User: The target is a MIP18 family-like domain-containing protein, or possibly one domain of it: MYLSLFKTKYSLSLAEKVREKLRNFRDPVTGLSIVESQAMLSVKELDEGIIQIEFTPSSPYNPMAFSYAMALKAISLKVEGVKKVAVICKNHVMADRINEEVNR

The starting binder is an antibody Fv: VH: QVQLVESGGGVVQPGRSLRLSCAASGFTFIDIGNHWVRQAPGKGLEWVAVIIRNFNYEYYADSVKGRFTISRDNSKNTLYLQMNSLRAEDTAVYYCARLYLDESDYPTLRMIWGQGTMVTVSS VL: DIQMTQSPSTLSASVGDRVTITCRASQSISNELAWYQQKPGKAPKLLIYKASNLQSGVPLRFSGSGSGTEFTLTISSLQPDDFATYYCQQYGKYLTFGQGTKVEIK

In silico complex, binder last:
Amino acid sequence: MYLSLFKTKYSLSLAEKVREKLRNFRDPVTGLSIVESQAMLSVKELDEGIIQIEFTPSSPYNPMAFSYAMALKAISLKVEGVKKVAVICKNHVMADRINEEVNR
Amino acid sequence: QVQLVESGGGVVQPGRSLRLSCAASGFTFIDIGNHWVRQAPGKGLEWVAVIIRNFNYEYYADSVKGRFTISRDNSKNTLYLQMNSLRAEDTAVYYCARLYLDESDYPTLRMIWGQGTMVTVSS
Amino acid sequence: DIQMTQSPSTLSASVGDRVTITCRASQSISNELAWYQQKPGKAPKLLIYKASNLQSGVPLRFSGSGSGTEFTLTISSLQPDDFATYYCQQYGKYLTFGQGTKVEIK
Repeated sequence: MYLSLFKTKYSLSLAEKVREKLRNFRDPVTGLSIVESQAMLSVKELDEGIIQIEFTPSSPYNPMAFSYAMALKAISLKVEGVKKVAVICKNHVMADRINEEVNR
Repeated sequence: QVQLVESGGGVVQPGRSLRLSCAASGFTFIDIGNHWVRQAPGKGLEWVAVIIRNFNYEYYADSVKGRFTISRDNSKNTLYLQMNSLRAEDTAVYYCARLYLDESDYPTLRMIWGQGTMVTVSS
Repeated sequence: DIQMTQSPSTLSASVGDRVTITCRASQSISNELAWYQQKPGKAPKLLIYKASNLQSGVPLRFSGSGSGTEFTLTISSLQPDDFATYYCQQYGKYLTFGQGTKVEIK
């Protein structure tokens, strides 16, 4: 409650800017934003300009999961102030391979 | 603006092999997913395979696993599908589909489709 | 794989008719279903996503409903541009398309 009173007078945090940028990208399979296509998605700034995105695909077998991870990273890197993006896919049969490749 | 052109289809006997190609032109977009999708005559679309940047991240439909191999050549901007041990049920039009980031008037993640190439497997 | 079965396979209709197409999944996919329209020689075009949400630019005469294993695409008043083949697609586990429903002029 207290923090929400200041949102109208503040610029968005970097994490919020990243999340809003992601919300504008549509998933061609679902027609939703890439954020809403996921069962869970969180965006955190770990350090100045260092963004971590964690997401759970809609299914542990979704063949789009790697594409989502790549898109989340690519889109987020376009936000001014972002220096580095780490993407963590959770609860997917290919999660370890996805996380290894997207963060290389 | 972006175009995908499939080639390499044809008529082959069961047990033989074919290699399909999908050449991309007209873009410098971030390439974030490369798919093959097929449609048997009078039937629905069936997802076949996906590859990301030739990193050994490849994922196949159960119906083709072990027989088909997806690959890409980044220098030629071309996607391939090697189809071995072909069966009659593999008869279909094969489409390539590619994901990219579109930041024009409306930011979106877009999938572009080629026009397809026909593969017929018959005795 | 999750199997998607559409009915009918072919539907003859006249302009102005209400058209209903059904898609059945072999197991529950919640609401993770899309509907596509495809005309001969062209790639599929997205109409409906998340079972009931209309894609931007798609006419309001198109609607979708259902969840779990049974889903319906409805065209409230068929127009000449709507003669095409319609596919459902699940994205809950892998990507699986239905076999299609061809809507033909009567």

Where do they meet?

Model: All structures and binding outcomes here are computed, and none has been measured. Numbering is sequential along each chain; H: and L: mark the antibody's heavy and light chains, and unprefixed residues are the target's.

CDR-H2 lies against F66, M94, R97 and E101, while CDR-H3 covers the loop around F25 and P28 and reaches K78. CDR-L3 meets S59, Y61 and P63. Each variant is compared with the working design, the best so far.

User: H:Y57, in CDR-H2, rests on F66 and M94. Does H:Y57M compromise binding?

Model: No, predicted binding is about the same, and the working design stays. Methionine keeps both contacts and adds R97 and I98, while CDR-H3 loses some, including a backbone hydrogen bond to R26. A flexible nonpolar chain seems an adequate substitute for the ring.

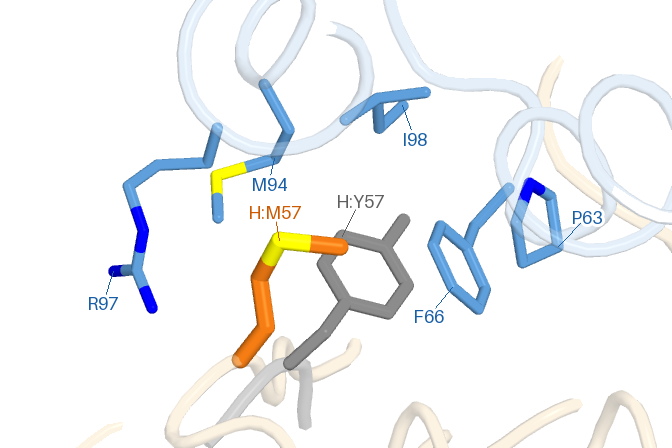
H:Y57M beside F66, M94, R97 and I98, with the old side chain gray, the new one orange and target residues blue. Each close-up shows one of several predicted models, with close polar atoms joined by dashes; only those that persist from model to model count as bonds in the text.

User: H:D102, in CDR-H3, only grazes F25. True or false: H:D102N strengthens binding.

Model: True, predicted binding improves, and this becomes the working design. Asparagine makes no lasting target contact. Elsewhere, H:I52 gains M70 and H:Y59 gains Y61 and V93, though the H:E103 salt bridge to K78 and the backbone bond to R26 are lost. Removing the charge may act indirectly, by letting the antibody settle differently.

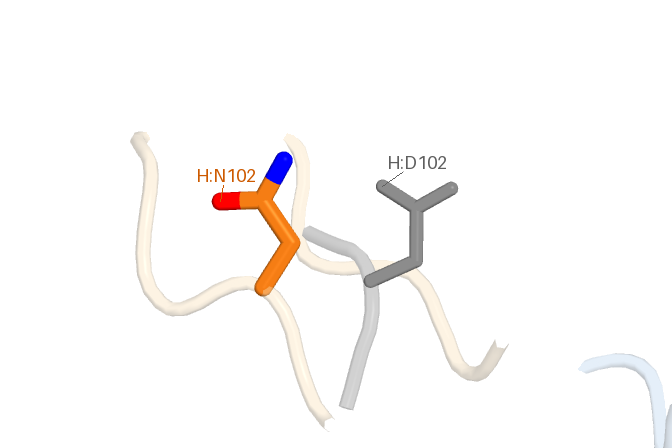
H:D102N, with no target residue close enough to be drawn.

User: H:R110, also in CDR-H3, just brushes P28. Should H:R110A go into affinity maturation?

Model: No, it is predicted to undermine binding severely, and the complex cannot be modelled reliably. So slight a contact doesn't explain that; arginine may help hold the loop in shape.

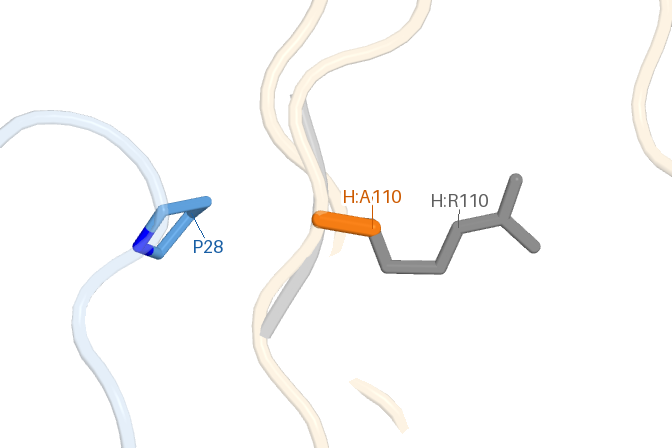
H:R110A near P28.

User: L:L95, in CDR-L3, sits against P63. Is binding gained or reduced with L:L95V?

Model: Greatly reduced, by prediction, with no dependable binding arrangement. Valine is shorter and branches nearer the backbone, so it probably cannot cover the proline as leucine does.

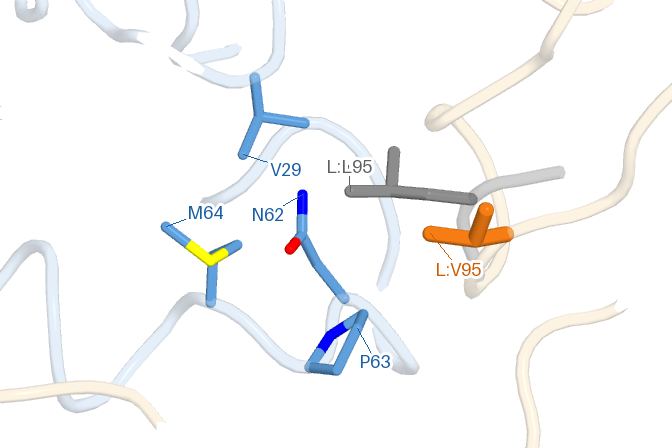
L:L95V with V29, N62, P63 and M64.

User: H:Y57 now touches F66, M94, R97 and I98, and framework residue L:Y49 touches L32. What is the effect of H:Y57F with L:Y49F?

Model: Positive, in the prediction, and both are carried forward. Each phenylalanine keeps the tyrosine's contacts. Shedding a hydroxyl may suit these largely nonpolar surroundings, but neither substitution can be credited alone.

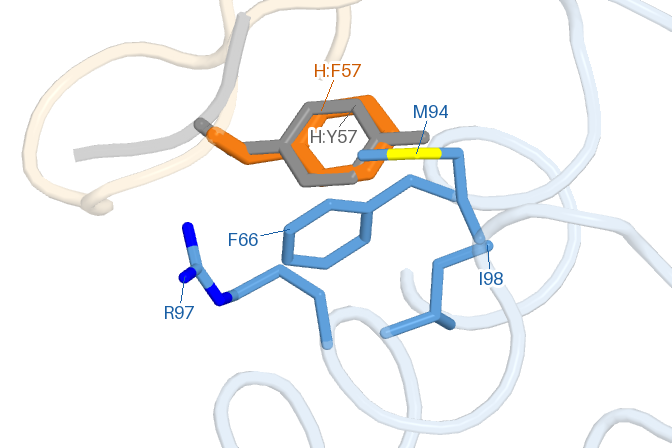
H:Y57F against F66, M94, R97 and I98.

User: L:F49 lies on L32, and L:Y91 in CDR-L3 contacts S58, with a backbone hydrogen bond. Does L:F49R with L:Y91R compromise binding?

Model: No, it is a predicted improvement, and both join the working design. L:R49 has no persistent target contact, and L:R91 only skims S37, S58 and S59. These contacts don't account for the gain, though the two rings are evidently dispensable in the model.

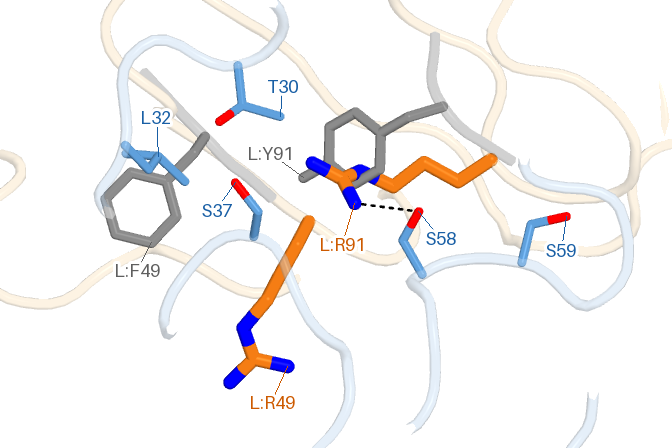
L:F49R and L:Y91R near L32, S37, S58 and S59.

User: H:L109, in CDR-H3, nestles against F25 and P28. True or false: H:L109R strengthens binding.

Model: False; predicted binding gets much weaker, and no convincing complex emerges. The likely cost is putting a long, charged side chain where leucine covers two nonpolar rings.

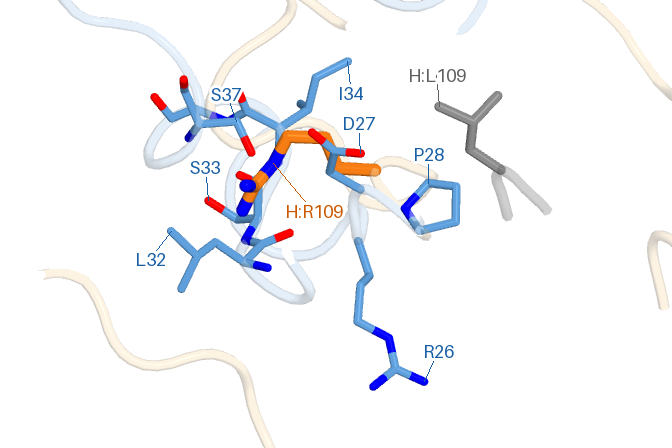
H:L109R with R26, D27, P28 and I34.

User: H:F57 contacts F66, M94, R97 and I98, and L:L95 contacts P63. Should H:F57N with L:L95I go into maturation?

Model: No, the pair is expected to damage binding badly, and the antibody's placement becomes uncertain. Asparagine is small and polar for that patch, and isoleucine branches early, like valine. Either could be responsible.

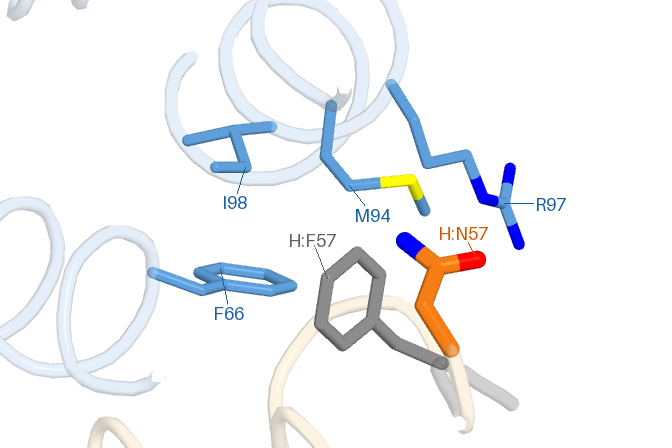
H:F57N with F66, M94, R97 and I98.

User: H:Y59, in CDR-H2, hydrogen-bonds to the Y61 backbone and touches Y61, P63, H92, V93 and M94. H:R110 grazes P28. Is binding gained or reduced with H:Y59H and H:R110K?

Model: Reduced, in the model. Histidine retains only a faint contact with Y61, while lysine brushes P28 as arginine does. Losing tyrosine's reach and hydrogen bond is a plausible cause, though lysine may contribute.

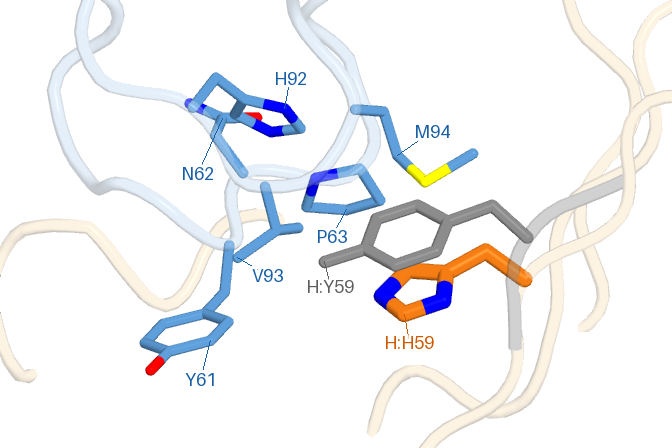
H:Y59H with Y61, P63, H92, V93 and M94.

User: H:I52, in CDR-H2, lies on F66 and M70, while L:Y94, in CDR-L3, now has no stable target contact. What is the effect of H:I52V with L:Y94R?

Model: Strongly negative, as computed. Valine keeps both partners, arginine skims S59 and Y61, and H:Y59 loses H92. Such small contact changes leave the size of the drop unexplained.

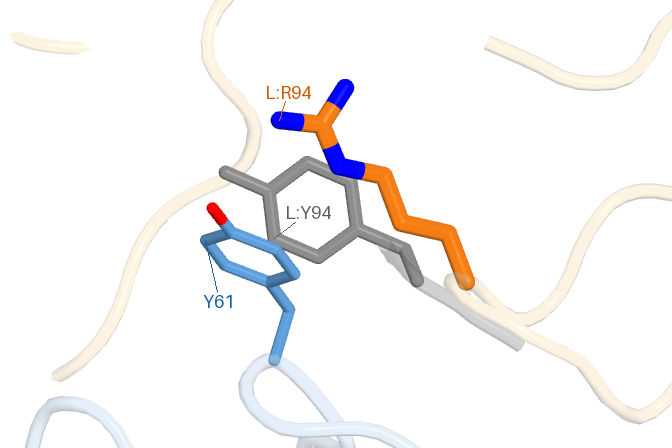
L:Y94R near Y61.

User: H:F57 sits among F66, M94, R97 and I98. Does H:F57H alone compromise binding?

Model: Yes, heavily, according to the prediction, which yields no trustworthy complex. Histidine is also a ring, but smaller and more polar. Since methionine is tolerated here earlier, nonpolar character seems to matter more than aromaticity.

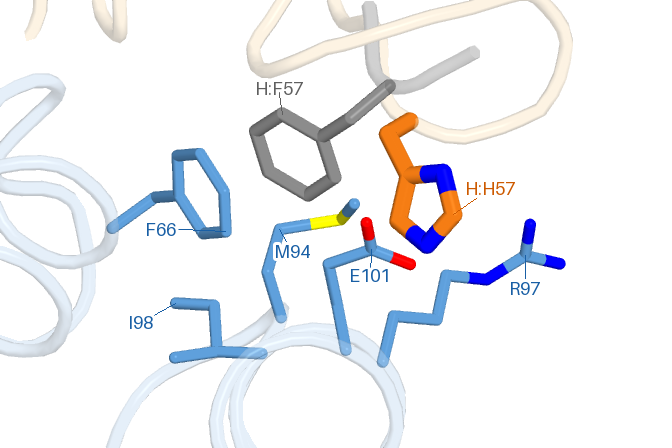
H:F57H with F66, M94, R97, I98 and E101.

User: Take that same phenylalanine and L:Y94, which has no firm target partner. True or false: H:F57D with L:Y94V strengthens binding.

Model: False; modelled binding is far weaker, and the antibody shifts. Aspartate lands near the like charge of E101, and H:F55 loses F66, M70 and E101. Valine picks up V29, P63 and M64, and H:R53 forms a salt bridge with E101 but also approaches the positive R104. Charge repulsion and lost packing probably outweigh the additions, though the substitutions' shares are unknown.

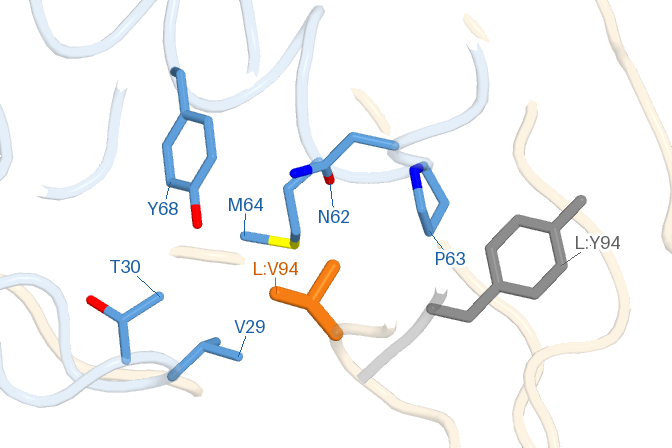
L:Y94V with V29, P63 and M64.

User: H:F57 covers the patch around F66 and M94, and H:L109 covers F25 and P28. Should H:F57W with H:L109Y go into maturation?

Model: No, predicted binding falls sharply, without a reliable fit to the target. Both side chains grow, so crowding at either site is possible.

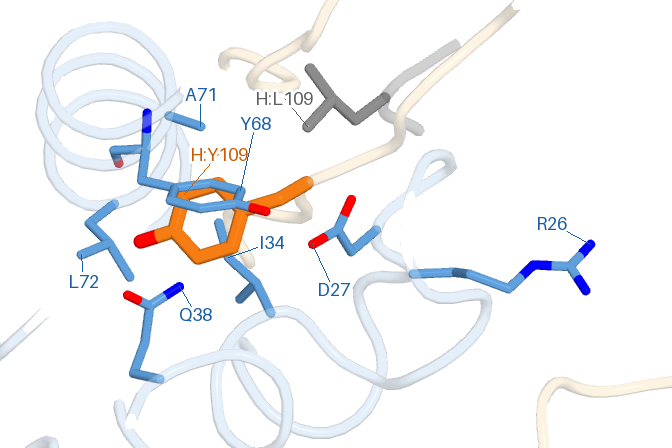
H:L109Y with R26, D27, I34, Y68 and A71.

User: H:I52 touches F66 and M70, and H:F57 touches F66, M94, R97 and I98. Is binding gained or reduced with H:I52V and H:F57W?

Model: Much reduced, the model predicts. Valine keeps only F66, and tryptophan lies on H92 and M94, leaving F66, R97 and I98. H:F55 also loses M70, and H:Y59 its hydrogen bond to Y61. The larger ring may unseat CDR-H2, but neither substitution is tested alone.

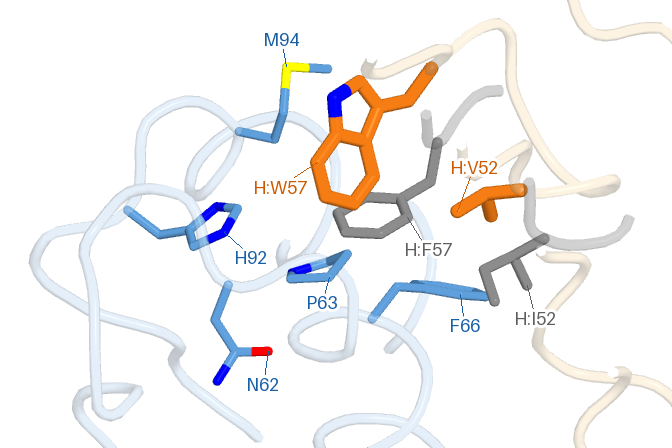
H:I52V and H:F57W with P63, F66, H92 and M94.

User: H:L101, in CDR-H3, leans on F25. What is the effect of H:L101P?

Model: Negative, and the predicted loss is large. Proline hardly reaches F25, H:E103 loses a backbone hydrogen bond to K78, and H:F55 loses M70. Proline likely both shortens the nonpolar contact and constrains the loop's backbone.

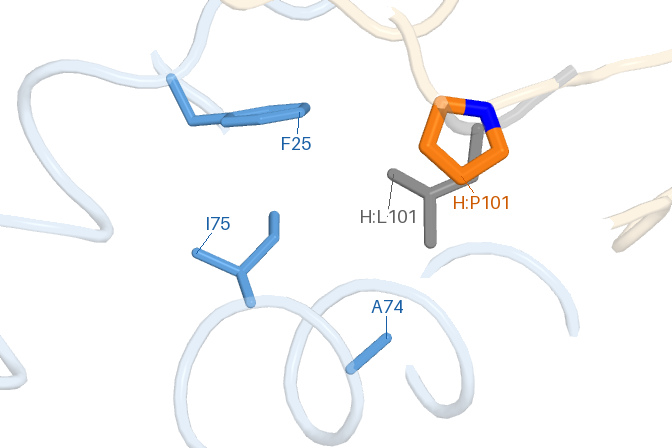
H:L101P with F25, A74 and I75.

User: H:Y59 spans Y61, P63 and H92 through M94, and L:G92, in CDR-L3, makes a backbone hydrogen bond to S59. Does H:Y59R with L:G92F compromise binding?

Model: Yes, severely in the prediction, with no credible docking arrangement. Arginine may be a poor replacement for tyrosine's broad ring, or phenylalanine may not fit where glycine comes so close to the target.

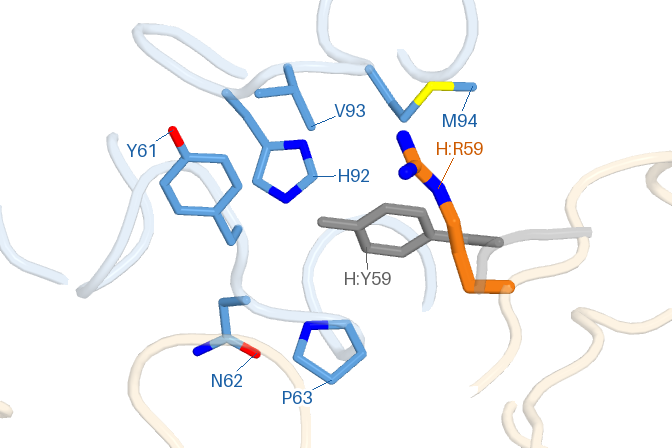
H:Y59R with Y61, P63, H92, V93 and M94.

User: L:Y94 has no consistent target contact. True or false: L:Y94F strengthens binding.

Model: False; predicted binding gets weaker, even though phenylalanine gains V29, P63 and M64. The contacts don't explain this. The tyrosine hydroxyl may support the antibody's own structure, which would fit the losses in the variants carrying arginine or valine here.

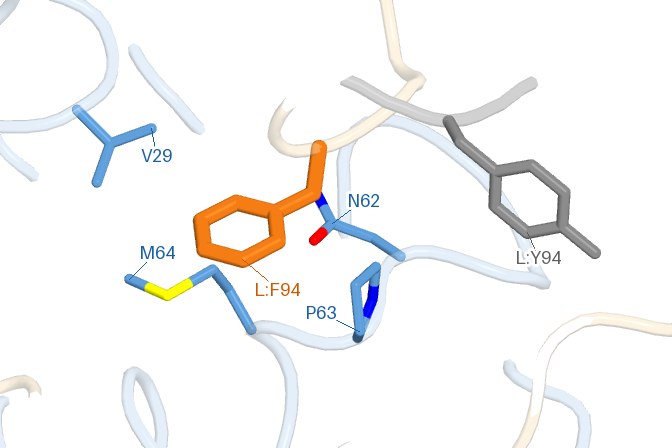
L:Y94F with V29, P63 and M64.

User: Which design comes out best overall?

Model: The one carrying H:Y57F, H:D102N, L:Y49R and L:Y91R: VH: QVQLVESGGGVVQPGRSLRLSCAASGFTFIDIGNHWVRQAPGKGLEWVAVIIRNFNFEYYADSVKGRFTISRDNSKNTLYLQMNSLRAEDTAVYYCARLYLNESDYPTLRMIWGQGTMVTVSS VL: DIQMTQSPSTLSASVGDRVTITCRASQSISNELAWYQQKPGKAPKLLIRKASNLQSGVPLRFSGSGSGTEFTLTISSLQPDDFATYYCQQRGKYLTFGQGTKVEIK

Its predicted binding is far better than the starting antibody's, and its interface is modelled with confidence.

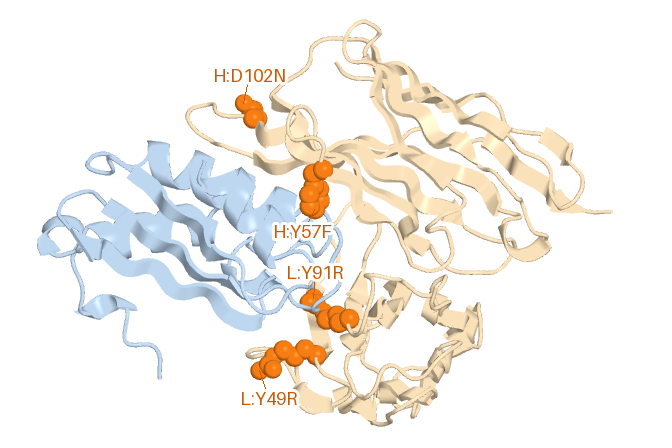
The final complex, with the target pale blue, the binder pale orange and side chains that differ from the start as orange spheres.

User: What does this target want from a binder?

Model: The predictions favor well-fitted nonpolar side chains on three patches. Around F66, M70, M94 and I98, that means phenylalanine at H:57, alongside H:I52 and H:F55. Around Y61 and P63, it means tyrosine at H:59, for its ring and hydrogen bond, and leucine at L:95, with L:G92 bonding to S59. On F25 and P28, it means leucines at H:101 and H:109.

At the margins, the predictions favor asparagine over aspartate at H:102 and the arginine pair at L:49 and L:91. They also favor keeping H:R110 and L:Y94, despite their scant target contact.

Single substitutions argue against histidine at H:57, proline at H:101, arginine at H:109 and valine at L:95. Paired ones cast less certain doubt on asparagine, aspartate or tryptophan at H:57, valine at H:52, and extra bulk at H:109 or L:92. Added contacts alone do not ensure better predicted binding.